# Sequential mutations in a nanobody against a fimbrial protein from the Burkholderia cepacia complex

A single histidine, set among small, polar and proline-bearing loops, is the most distinctive feature of the site examined here. It can take part in both hydrogen bonding and aromatic packing, and may carry positive charge. The target is a fimbrial protein from the Burkholderia cepacia complex, possibly one domain of it; fimbriae are hair-like appendages on the bacterial surface. Structures and outcomes alike were computed, not measured, so "beneficial" and "deleterious" below describe predictions.

Target sequence: MHRLAFVDGVGQHALDARAQPDRLERAVSRCTLASGAQMNVKLPQLVGQKLQAVGAVSEESAPVTLRVNCQGAVNVYTTLTDAANPSNDGTVLSALPGSTSHGIGLQIYKQVSETPLNFGPDSAVKGNKNQWLAGQVTDGSLSIPLVARYVKTAPTFTPGSLDASATFTFSYQ

Starting nanobody sequence: QVQLQESGGGLVQPGGSLRLSCAASGSISSLENIGWYRQPPGKQREWVATIFSDGNILYADSVKGRFAISRDNAKNTVYLQMNDLKPEDTAVYYCNAVGPSGQSWGQGTQVTVSS

Predicted starting complex, target first:
């Protein structure tokens, strides 16, 4: 059995109230998660003989779409974090304990990109390592289409299960 | 990227043994896998053996039963014990590590099996 699960992400709200005695200033942007806070992504079965070289990426893929609803004009930035290894800043997601497959890993792409996303720390600060712009929105929803794909990590592999988990963190700038 | 340095190569007679070492500049326990390739004279580089982060091991058919890969996580070092060496084992042996950021290669160590 192969699957990728996204666990709960943390959306950040920047509410700045700077008051003189008779007025308030507020942050003009705010988003809420519209997709599920936890998403279970079922991976397709890999026909493993197709992947010949270390670094080869499968045609088999699993789509997942994150969605936010926003008020005001906001730039939505995203960081993915490897839940099993939060210090991972590469592109290959760690397998969870209990996975039995070897020599195959997962990478996550923006749907339109041929370059895999790098993982970064679980933080919403502006400029977080490997944070990427997911989109711009004014008073509406933003869909963030992602794709998970297999990657060969060894010259050969053993068939088996592959479970993995990533978290996602938004930064509204 | 982890840096890799091989050692332990040399000249040995057929039937002899050598132990290669691959010292890594960082933790090998966080890699997906680490292992050995070899490039015989005038041939393409070929895979030899791999040890995965959970300790699972795979060997090329040509070396099964003669070679043994092992690791010492505390020393960040991987070993290749080569027994019953044959002239066809003559090659430059390269250490290879695969991690989340891709592959790293050592500079290689020469093994020559000759009478």
């Amino acid at each position: 059995m192969h699957r990728l699960a996204f666990v709960d992400g943390v959306g950040q709200h920047a509410l700045d109230a700077r008051a003189q005695p008779d007025r308030l200033e507020r942050a003009v942007s705010r988003c809420t998660l519209a997709s599920g806070a936890q998403m279970n992504v079922k991976l397709p079965q890999l026909v493993g003989q197709k992947l010949q070289a270390v670094g080869a990426v499968s045609e088999e893929s699993a789509p997942v779409t994150l969605r936010v609803n926003c008020q005001g004009a906001v730039n939505v930035y995203t960081t993915l974090t490897d839940a099993a290894n939060p210090s991972n800043d590469g592109t290959v997601l760690s397998a969870l304990p209990g996975s039995t497959s070897h020599g195959i890993g997962l990478q996550i792409y923006k749907q339109v990109s041929e370059t895999p996303l790098n993982f970064g720390p679980d933080s919403a600060v502006k400029g977080n390592k490997n944070q990427w712009l997911a989109g711009q929105v004014t008073d509406g929803s933003l869909s963030i289409p992602l794709v998970a794909r297999y990657v060969k990590t060894a010259p050969t592999f053993t068939p088996g299960s592959l479970d993995a988990s990533a978290t996602f963190t938004f930064s509204y700038q | 990227q982890v840096q890799l340095q091989e050692s332990g190569g040399g000249l040995v007679q057929p039937g002899g043994s050598l132990r290669l070492s691959c010292a890594a500049s960082g933790s090998i326990s966080s890699l997906e896998n680490i292992g050995w390739y070899r490039q015989p004279p005038g041939k393409q580089r070929e895979w030899v053996a791999t040890i995965f982060s959970d300790g699972n091991i795979l060997y090329a058919d040509s070396v099964k039963g003669r070679f043994a890969i092992s690791r010492d996580n505390a020393k960040n070092t991987v070993y290749l014990q080569m027994n019953d060496l044959k002239p066809e084992d003559t090659a430059v042996y390269y250490c290879n590590a695969v991690g989340p950021s891709g592959q790293s290669w050592g500079q290689g160590t020469q093994v020559t099996v000759s009478s």

Residues are numbered sequentially along each chain, not by an antibody scheme. The histidine is the target's His102. In the starting model, three binder residues from CDR2 met it: Phe52, which also packed on the target's Gly103 and Ala154; Asp54, which added a hydrogen bond; and Asn56. From CDR1, the binder's Asn33 side chain hydrogen-bonded to the backbone of the target's Thr153. The binder's framework residues Tyr37 and Trp47 covered the target's Pro155, with Trp47 also reaching Thr156. In CDR3, Val98 lay on the target's Thr153, Gln103 on its Val54, and Pro100 on its Asn88 and Gly90, while the backbone of Pro100 hydrogen-bonded with the target's Thr91 and Val92.

Each round below altered the parent, meaning the best design so far. Mutations were carried forward only when the new design was predicted to be better.

## Round 1: N33Y

N33Y put a large aromatic ring in place of the binder's CDR1 asparagine. Predicted affinity fell sharply, and the parent was kept. Asn33 had hydrogen-bonded through its side chain to the backbone of the target's Thr153; Tyr33 could not be placed reliably in the model. Tyrosine is much bulkier than asparagine, so poor fit is a plausible reason.

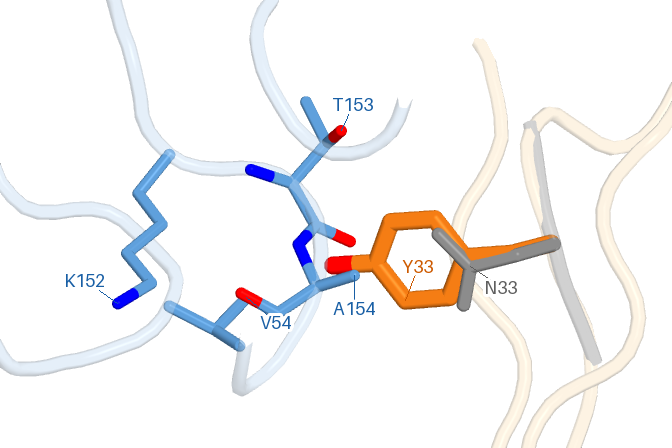
Close-up of N33Y, with the old side chain in gray, the new one in orange and the target's Val54, Lys152, Thr153 and Ala154 in blue; the variant is laid onto the earlier design's pose. Only one of the repeated predictions is pictured each time, with dashes for its possible hydrogen bonds; only those that persist from model to model count as bonds in the text.

## Round 2: N56Y

N56Y exchanged a small polar side chain in the binder's CDR2 for an aromatic one. The mutation was predicted to be beneficial, and Tyr56 entered the parent. Asn56 had packed on the target's His102 alone, whereas Tyr56 covered both His102 and Thr158. The binder's Val98 also gained contact with the target's Val54. The larger aromatic surface probably suits the histidine and its neighbor.

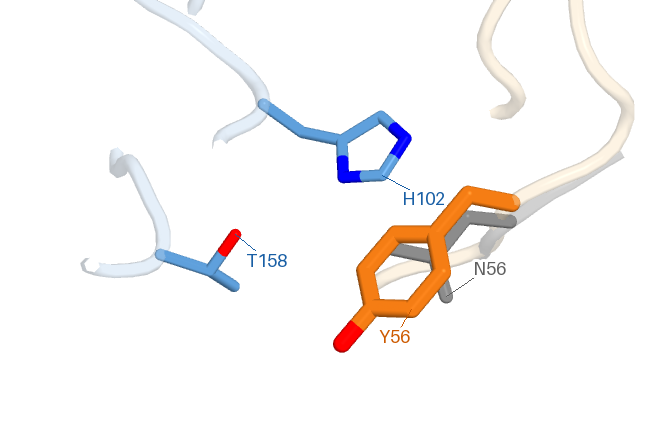
Close-up of N56Y beside the target's His102 and Thr158.

## Round 3: F52L and L58E

Two CDR2 mutations were made together: F52L, which removed an aromatic ring, and L58E, which turned a greasy side chain into an acidic one. The pair was predicted to be strongly deleterious, so the parent stood. Phe52 had packed on the target's His102, Gly103 and Ala154, and Leu58 on its Thr158. Neither replacement settled into a trustworthy position, and this round alone cannot say which mutation did the harm.

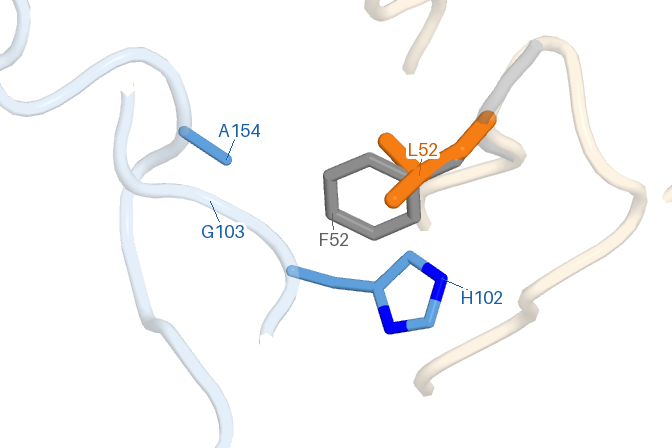
Close-up of F52L near the target's His102, Gly103 and Ala154, with the variant laid onto the earlier design's pose.

## Round 4: Y56T and P100L

Y56T shortened the CDR2 tyrosine to a small polar residue, while P100L replaced the CDR3 proline with a flexible aliphatic one. Together they brought a large drop in predicted affinity, and neither was kept. Tyr56 had packed on the target's His102 and Thr158; Pro100 had packed on its Asn88 and Gly90 and made backbone hydrogen bonds with its Thr91 and Val92. The new contacts could not be modelled with confidence, and the two effects cannot be separated here.

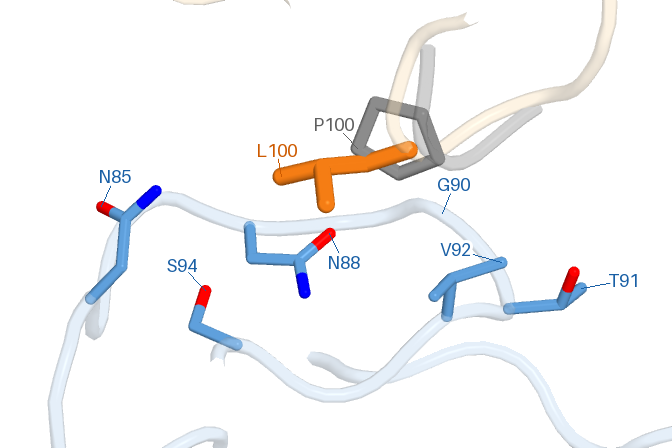
Close-up of P100L near the target's Asn85, Asn88, Gly90, Thr91, Val92 and Ser94.

## Round 5: Y56F

Y56F removed only the hydroxyl group from the binder's CDR2 tyrosine. It was predicted to be neutral, and the parent kept Tyr56. Both side chains packed on the target's His102 and Thr158. The likely reading is that, in this parent, the aromatic ring did most of the work and the hydroxyl added little.

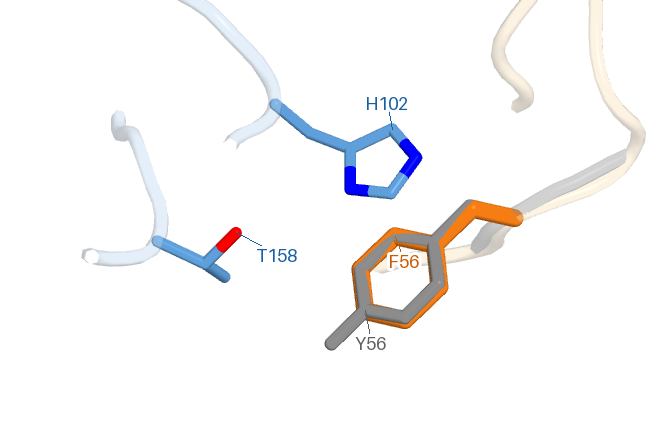
Close-up of Y56F beside the target's His102 and Thr158.

## Round 6: Y56L

Y56L kept a hydrophobic side chain at the same CDR2 position but gave up the ring. Predicted affinity fell steeply, leaving the parent unchanged. Leu56 still packed on the target's His102 but lost the contact that Tyr56 had made with Thr158. Hydrophobicity alone therefore seems a poor substitute for a broad aromatic side chain.

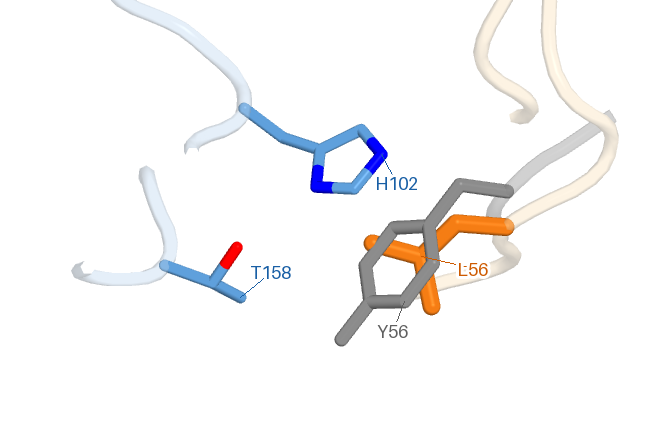
Close-up of Y56L beside the target's His102 and Thr158.

## Round 7: E32T and L58E

E32T replaced an acidic CDR1 residue with a small polar one, and L58E placed an acid in CDR2. Predicted affinity rose, and both mutations joined the parent. Glu32 had made only marginal contact with the target's Val92 and Thr153, while Thr32 packed on Thr153. At position 58 the trade ran the other way: Leu58 had packed on the target's Thr158, but Glu58 made only slight contact with Thr156 and Thr158. The binder's Tyr56 also gained a hydrogen bond to Thr158. The gain belongs to the pair, since neither mutation was isolated.

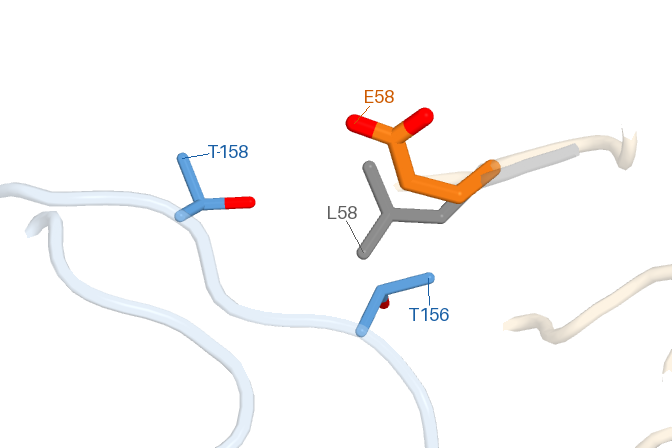
Close-up of L58E near the target's Thr156 and Thr158.

## Round 8: F52Y

F52Y added a hydroxyl to the binder's CDR2 phenylalanine. The mutation was predicted to be deleterious, plainly though not drastically, and the parent retained Phe52. Both rings packed on the target's His102, Gly103 and Ala154, so the listed contacts do not explain the loss. The extra polarity may be unwelcome in what is mainly a packing contact.

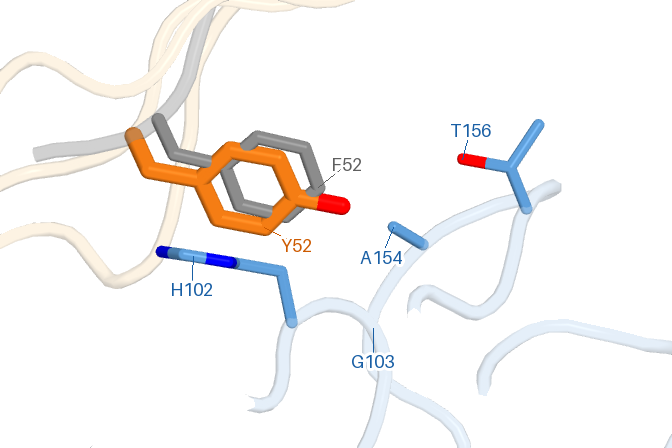
Close-up of F52Y near the target's His102, Gly103, Ala154 and Thr156.

## Round 9: N33I

N33I swapped the binder's CDR1 asparagine for a branched aliphatic residue. A large fall in predicted affinity followed, and Asn33 stayed. Its side chain had hydrogen-bonded to the backbone of the target's Thr153. Isoleucine's side chain cannot form such a bond, which probably contributed, although the variant's own contacts were too uncertain to read.

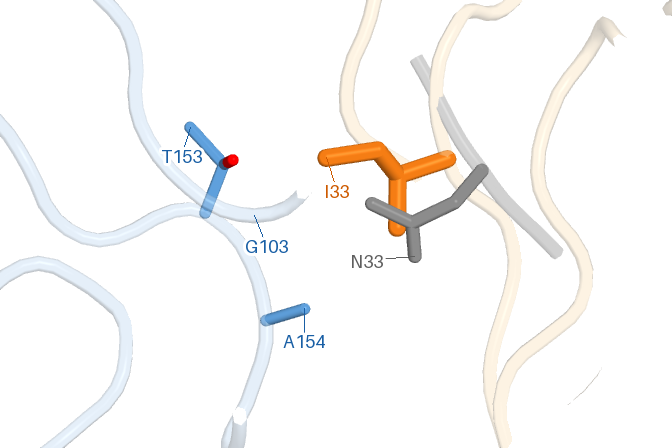
Close-up of N33I near the target's Gly103, Thr153 and Ala154.

## Round 10: F52L

F52L was tested on its own, in a parent that already carried Glu58. It was predicted to be strongly deleterious, and Phe52 remained. The phenylalanine had packed on the target's His102, Gly103 and Ala154, while the leucine had no dependable placement. Loss of the aromatic ring is the likely cause, and the result suggests that F52L was enough to account for the earlier failure of F52L with L58E.

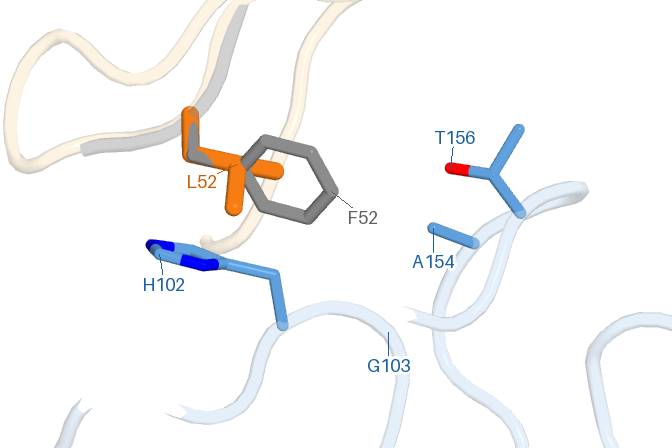
Close-up of F52L near the target's His102, Gly103, Ala154 and Thr156, with the variant laid onto the earlier design's pose.

## Round 11: N33S

N33S shortened the binder's CDR1 asparagine while keeping a polar side chain. Predicted affinity still dropped heavily, and the parent did not change. Ser33 kept the side-chain hydrogen bond to the backbone of the target's Thr153, but the binder's Tyr56 lost its hydrogen bond to Thr158. Serine's smaller size may matter, though the contacts explain the scale of the loss only in part.

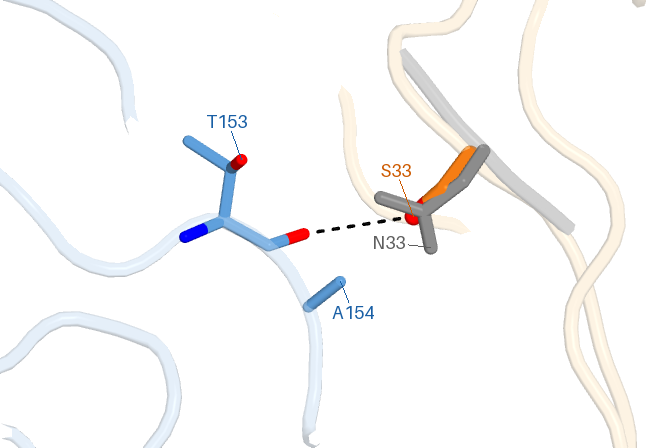
Close-up of N33S near the target's Thr153 and Ala154.

## Round 12: Y56N

Y56N returned the starting asparagine to CDR2, now in the improved parent. It was predicted to be strongly deleterious, so Tyr56 was retained. The tyrosine had packed on the target's His102 and Thr158 and hydrogen-bonded to Thr158; no reliable contacts could be assigned to Asn56. Losing the large aromatic surface is the probable reason, in line with the gain from the reverse change.

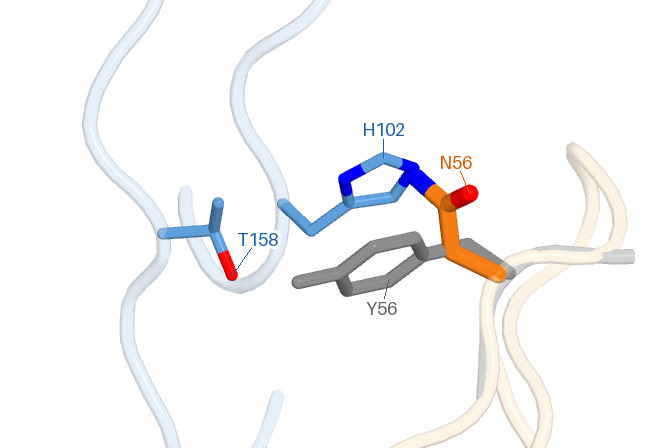
Close-up of Y56N beside the target's His102 and Thr158, with the variant laid onto the earlier design's pose.

## Round 13: S101F

S101F introduced a bulky aromatic residue into the binder's CDR3 in place of a small serine. Predicted affinity fell far below the parent's, and the mutation was dropped. Ser101 had only grazed the target's Gly90, whereas Phe101 packed on Asp89 and Gly90. Meanwhile, neighboring Pro100 lost its backbone hydrogen bond with the target's Val92. The larger side chain may have disturbed that pairing, making the added packing a poor exchange.

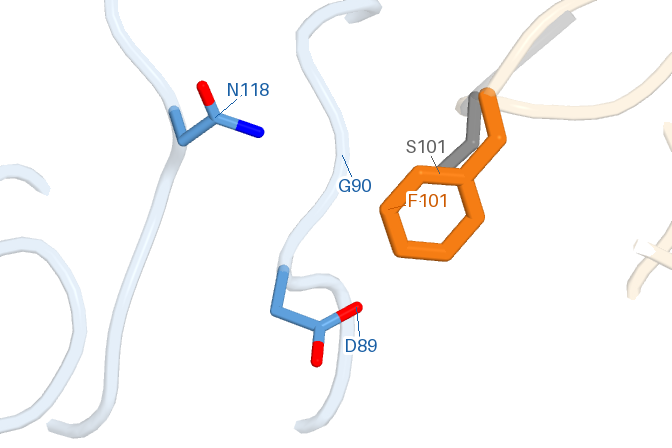
Close-up of S101F near the target's Asp89, Gly90 and Asn118.

## Round 14: F52T

F52T replaced the CDR2 phenylalanine with a small polar residue. The mutation was predicted to be strongly deleterious, and the parent was unchanged. Phe52 had packed on the target's His102, Gly103 and Ala154; Thr52 was not positioned with any certainty. Threonine offers far less hydrophobic surface and no ring, which probably accounts for the result.

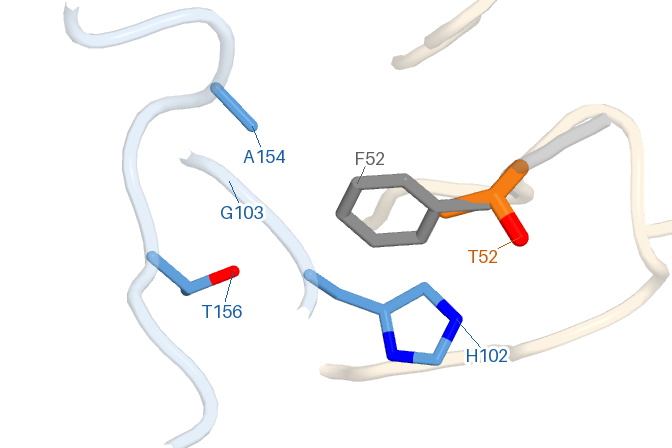
Close-up of F52T near the target's His102, Gly103, Ala154 and Thr156, with the variant laid onto the earlier design's pose.

## Round 15: P100E and S101N

P100E put a charged side chain at the tip of the binder's CDR3, and S101N enlarged the polar residue beside it. Predicted affinity collapsed relative to the parent, and both were discarded. Pro100 had packed on the target's Asn88 and paired through its backbone with Thr91 and Val92, while Ser101 made only minor contact with Gly90. The model gave no dependable contacts for either replacement, so the blame cannot be divided.

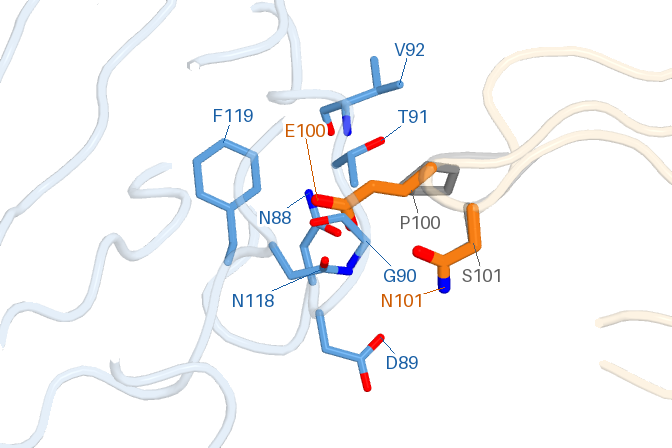
Close-up of P100E and S101N near the target's Asn88, Asp89, Gly90, Thr91, Val92, Asn118 and Phe119, with the variant laid onto the earlier design's pose.

## Round 16: D54S

D54S exchanged the binder's CDR2 aspartate for a smaller, uncharged residue. It was predicted to be strongly deleterious, and Asp54 was kept. Ser54 preserved the hydrogen bond to the target's His102 but not the packing against it, and the binder's Tyr37 lost its contact with Pro155. Aspartate's size and negative charge probably both suit a histidine better than serine does.

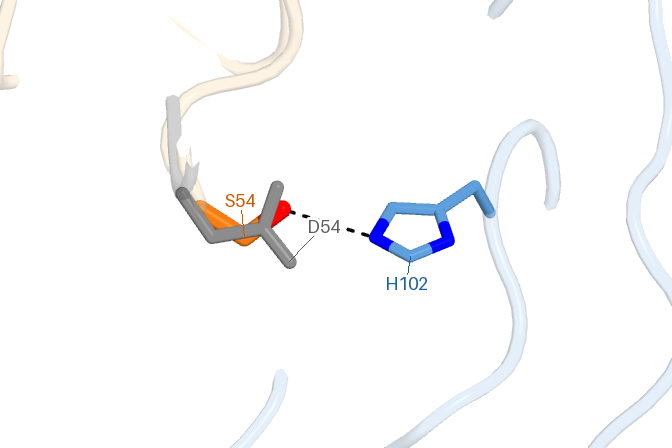
Close-up of D54S beside the target's His102.

## Round 17: P100L

P100L was made alone in the binder's CDR3. Predicted affinity fell greatly, and Pro100 stayed in the parent. Leu100 kept the packing on the target's Asn88 and the backbone hydrogen bonds with Thr91 and Val92, and even added packing on Val92. The binder's Asn33 also gained contact with Ala154, but Tyr56 lost its hydrogen bond to Thr158. These contacts do not adequately explain so large a loss.

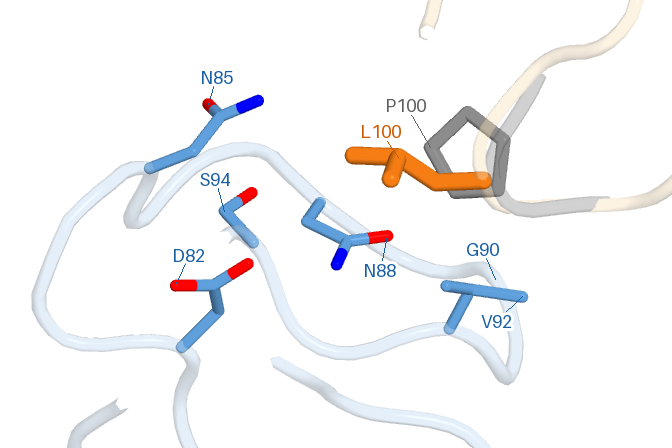
Close-up of P100L near the target's Asp82, Asn85, Asn88, Gly90, Val92 and Ser94.

## The resulting design

The best design carried E32T, N56Y and L58E. It was predicted to be far better than the starting nanobody, with moderate confidence in the modelled interface.

Final nanobody sequence: QVQLQESGGGLVQPGGSLRLSCAASGSISSLTNIGWYRQPPGKQREWVATIFSDGYIEYADSVKGRFAISRDNAKNTVYLQMNDLKPEDTAVYYCNAVGPSGQSWGQGTQVTVSS

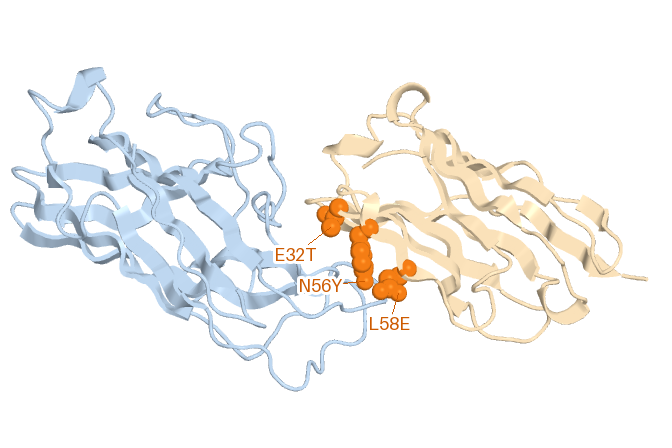
The whole final complex, with the target in pale blue, the binder in pale orange and the side chains that differ from the start shown as orange spheres.

## What this target wants from a binder

The predictions favor a CDR2 built around the target's His102. Position 52 favors phenylalanine: leucine and threonine were predicted to be much worse, and even tyrosine was worse. Position 56 favors a broad aromatic side chain reaching both His102 and Thr158. Tyrosine and phenylalanine were predicted to be equivalent before Tyr56 gained its hydrogen bond, and phenylalanine was not retested afterward. Aspartate is favored at position 54, where a hydrogen bond to His102 without the accompanying packing was not enough.

In CDR1, the predictions favor asparagine at position 33, facing the backbone of the target's Thr153. Tyrosine, isoleucine and serine all fared much worse, so neither bulk nor a hydrogen bond alone suffices. Threonine at 32 and glutamate at 58 are favored as a pair; their separate contributions remain unknown.

In CDR3, proline is favored at position 100, although the contacts do not fully show why, and a small residue is the safer choice at 101, where phenylalanine was predicted to be harmful. The binder's Tyr37, Trp47, Val98 and Gln103 complete the modelled interface, but they were never varied, so their importance is untested. Overall, the predictions advise against trading CDR2 aromatics for aliphatic or small polar side chains, and against judging a mutation by added contacts alone.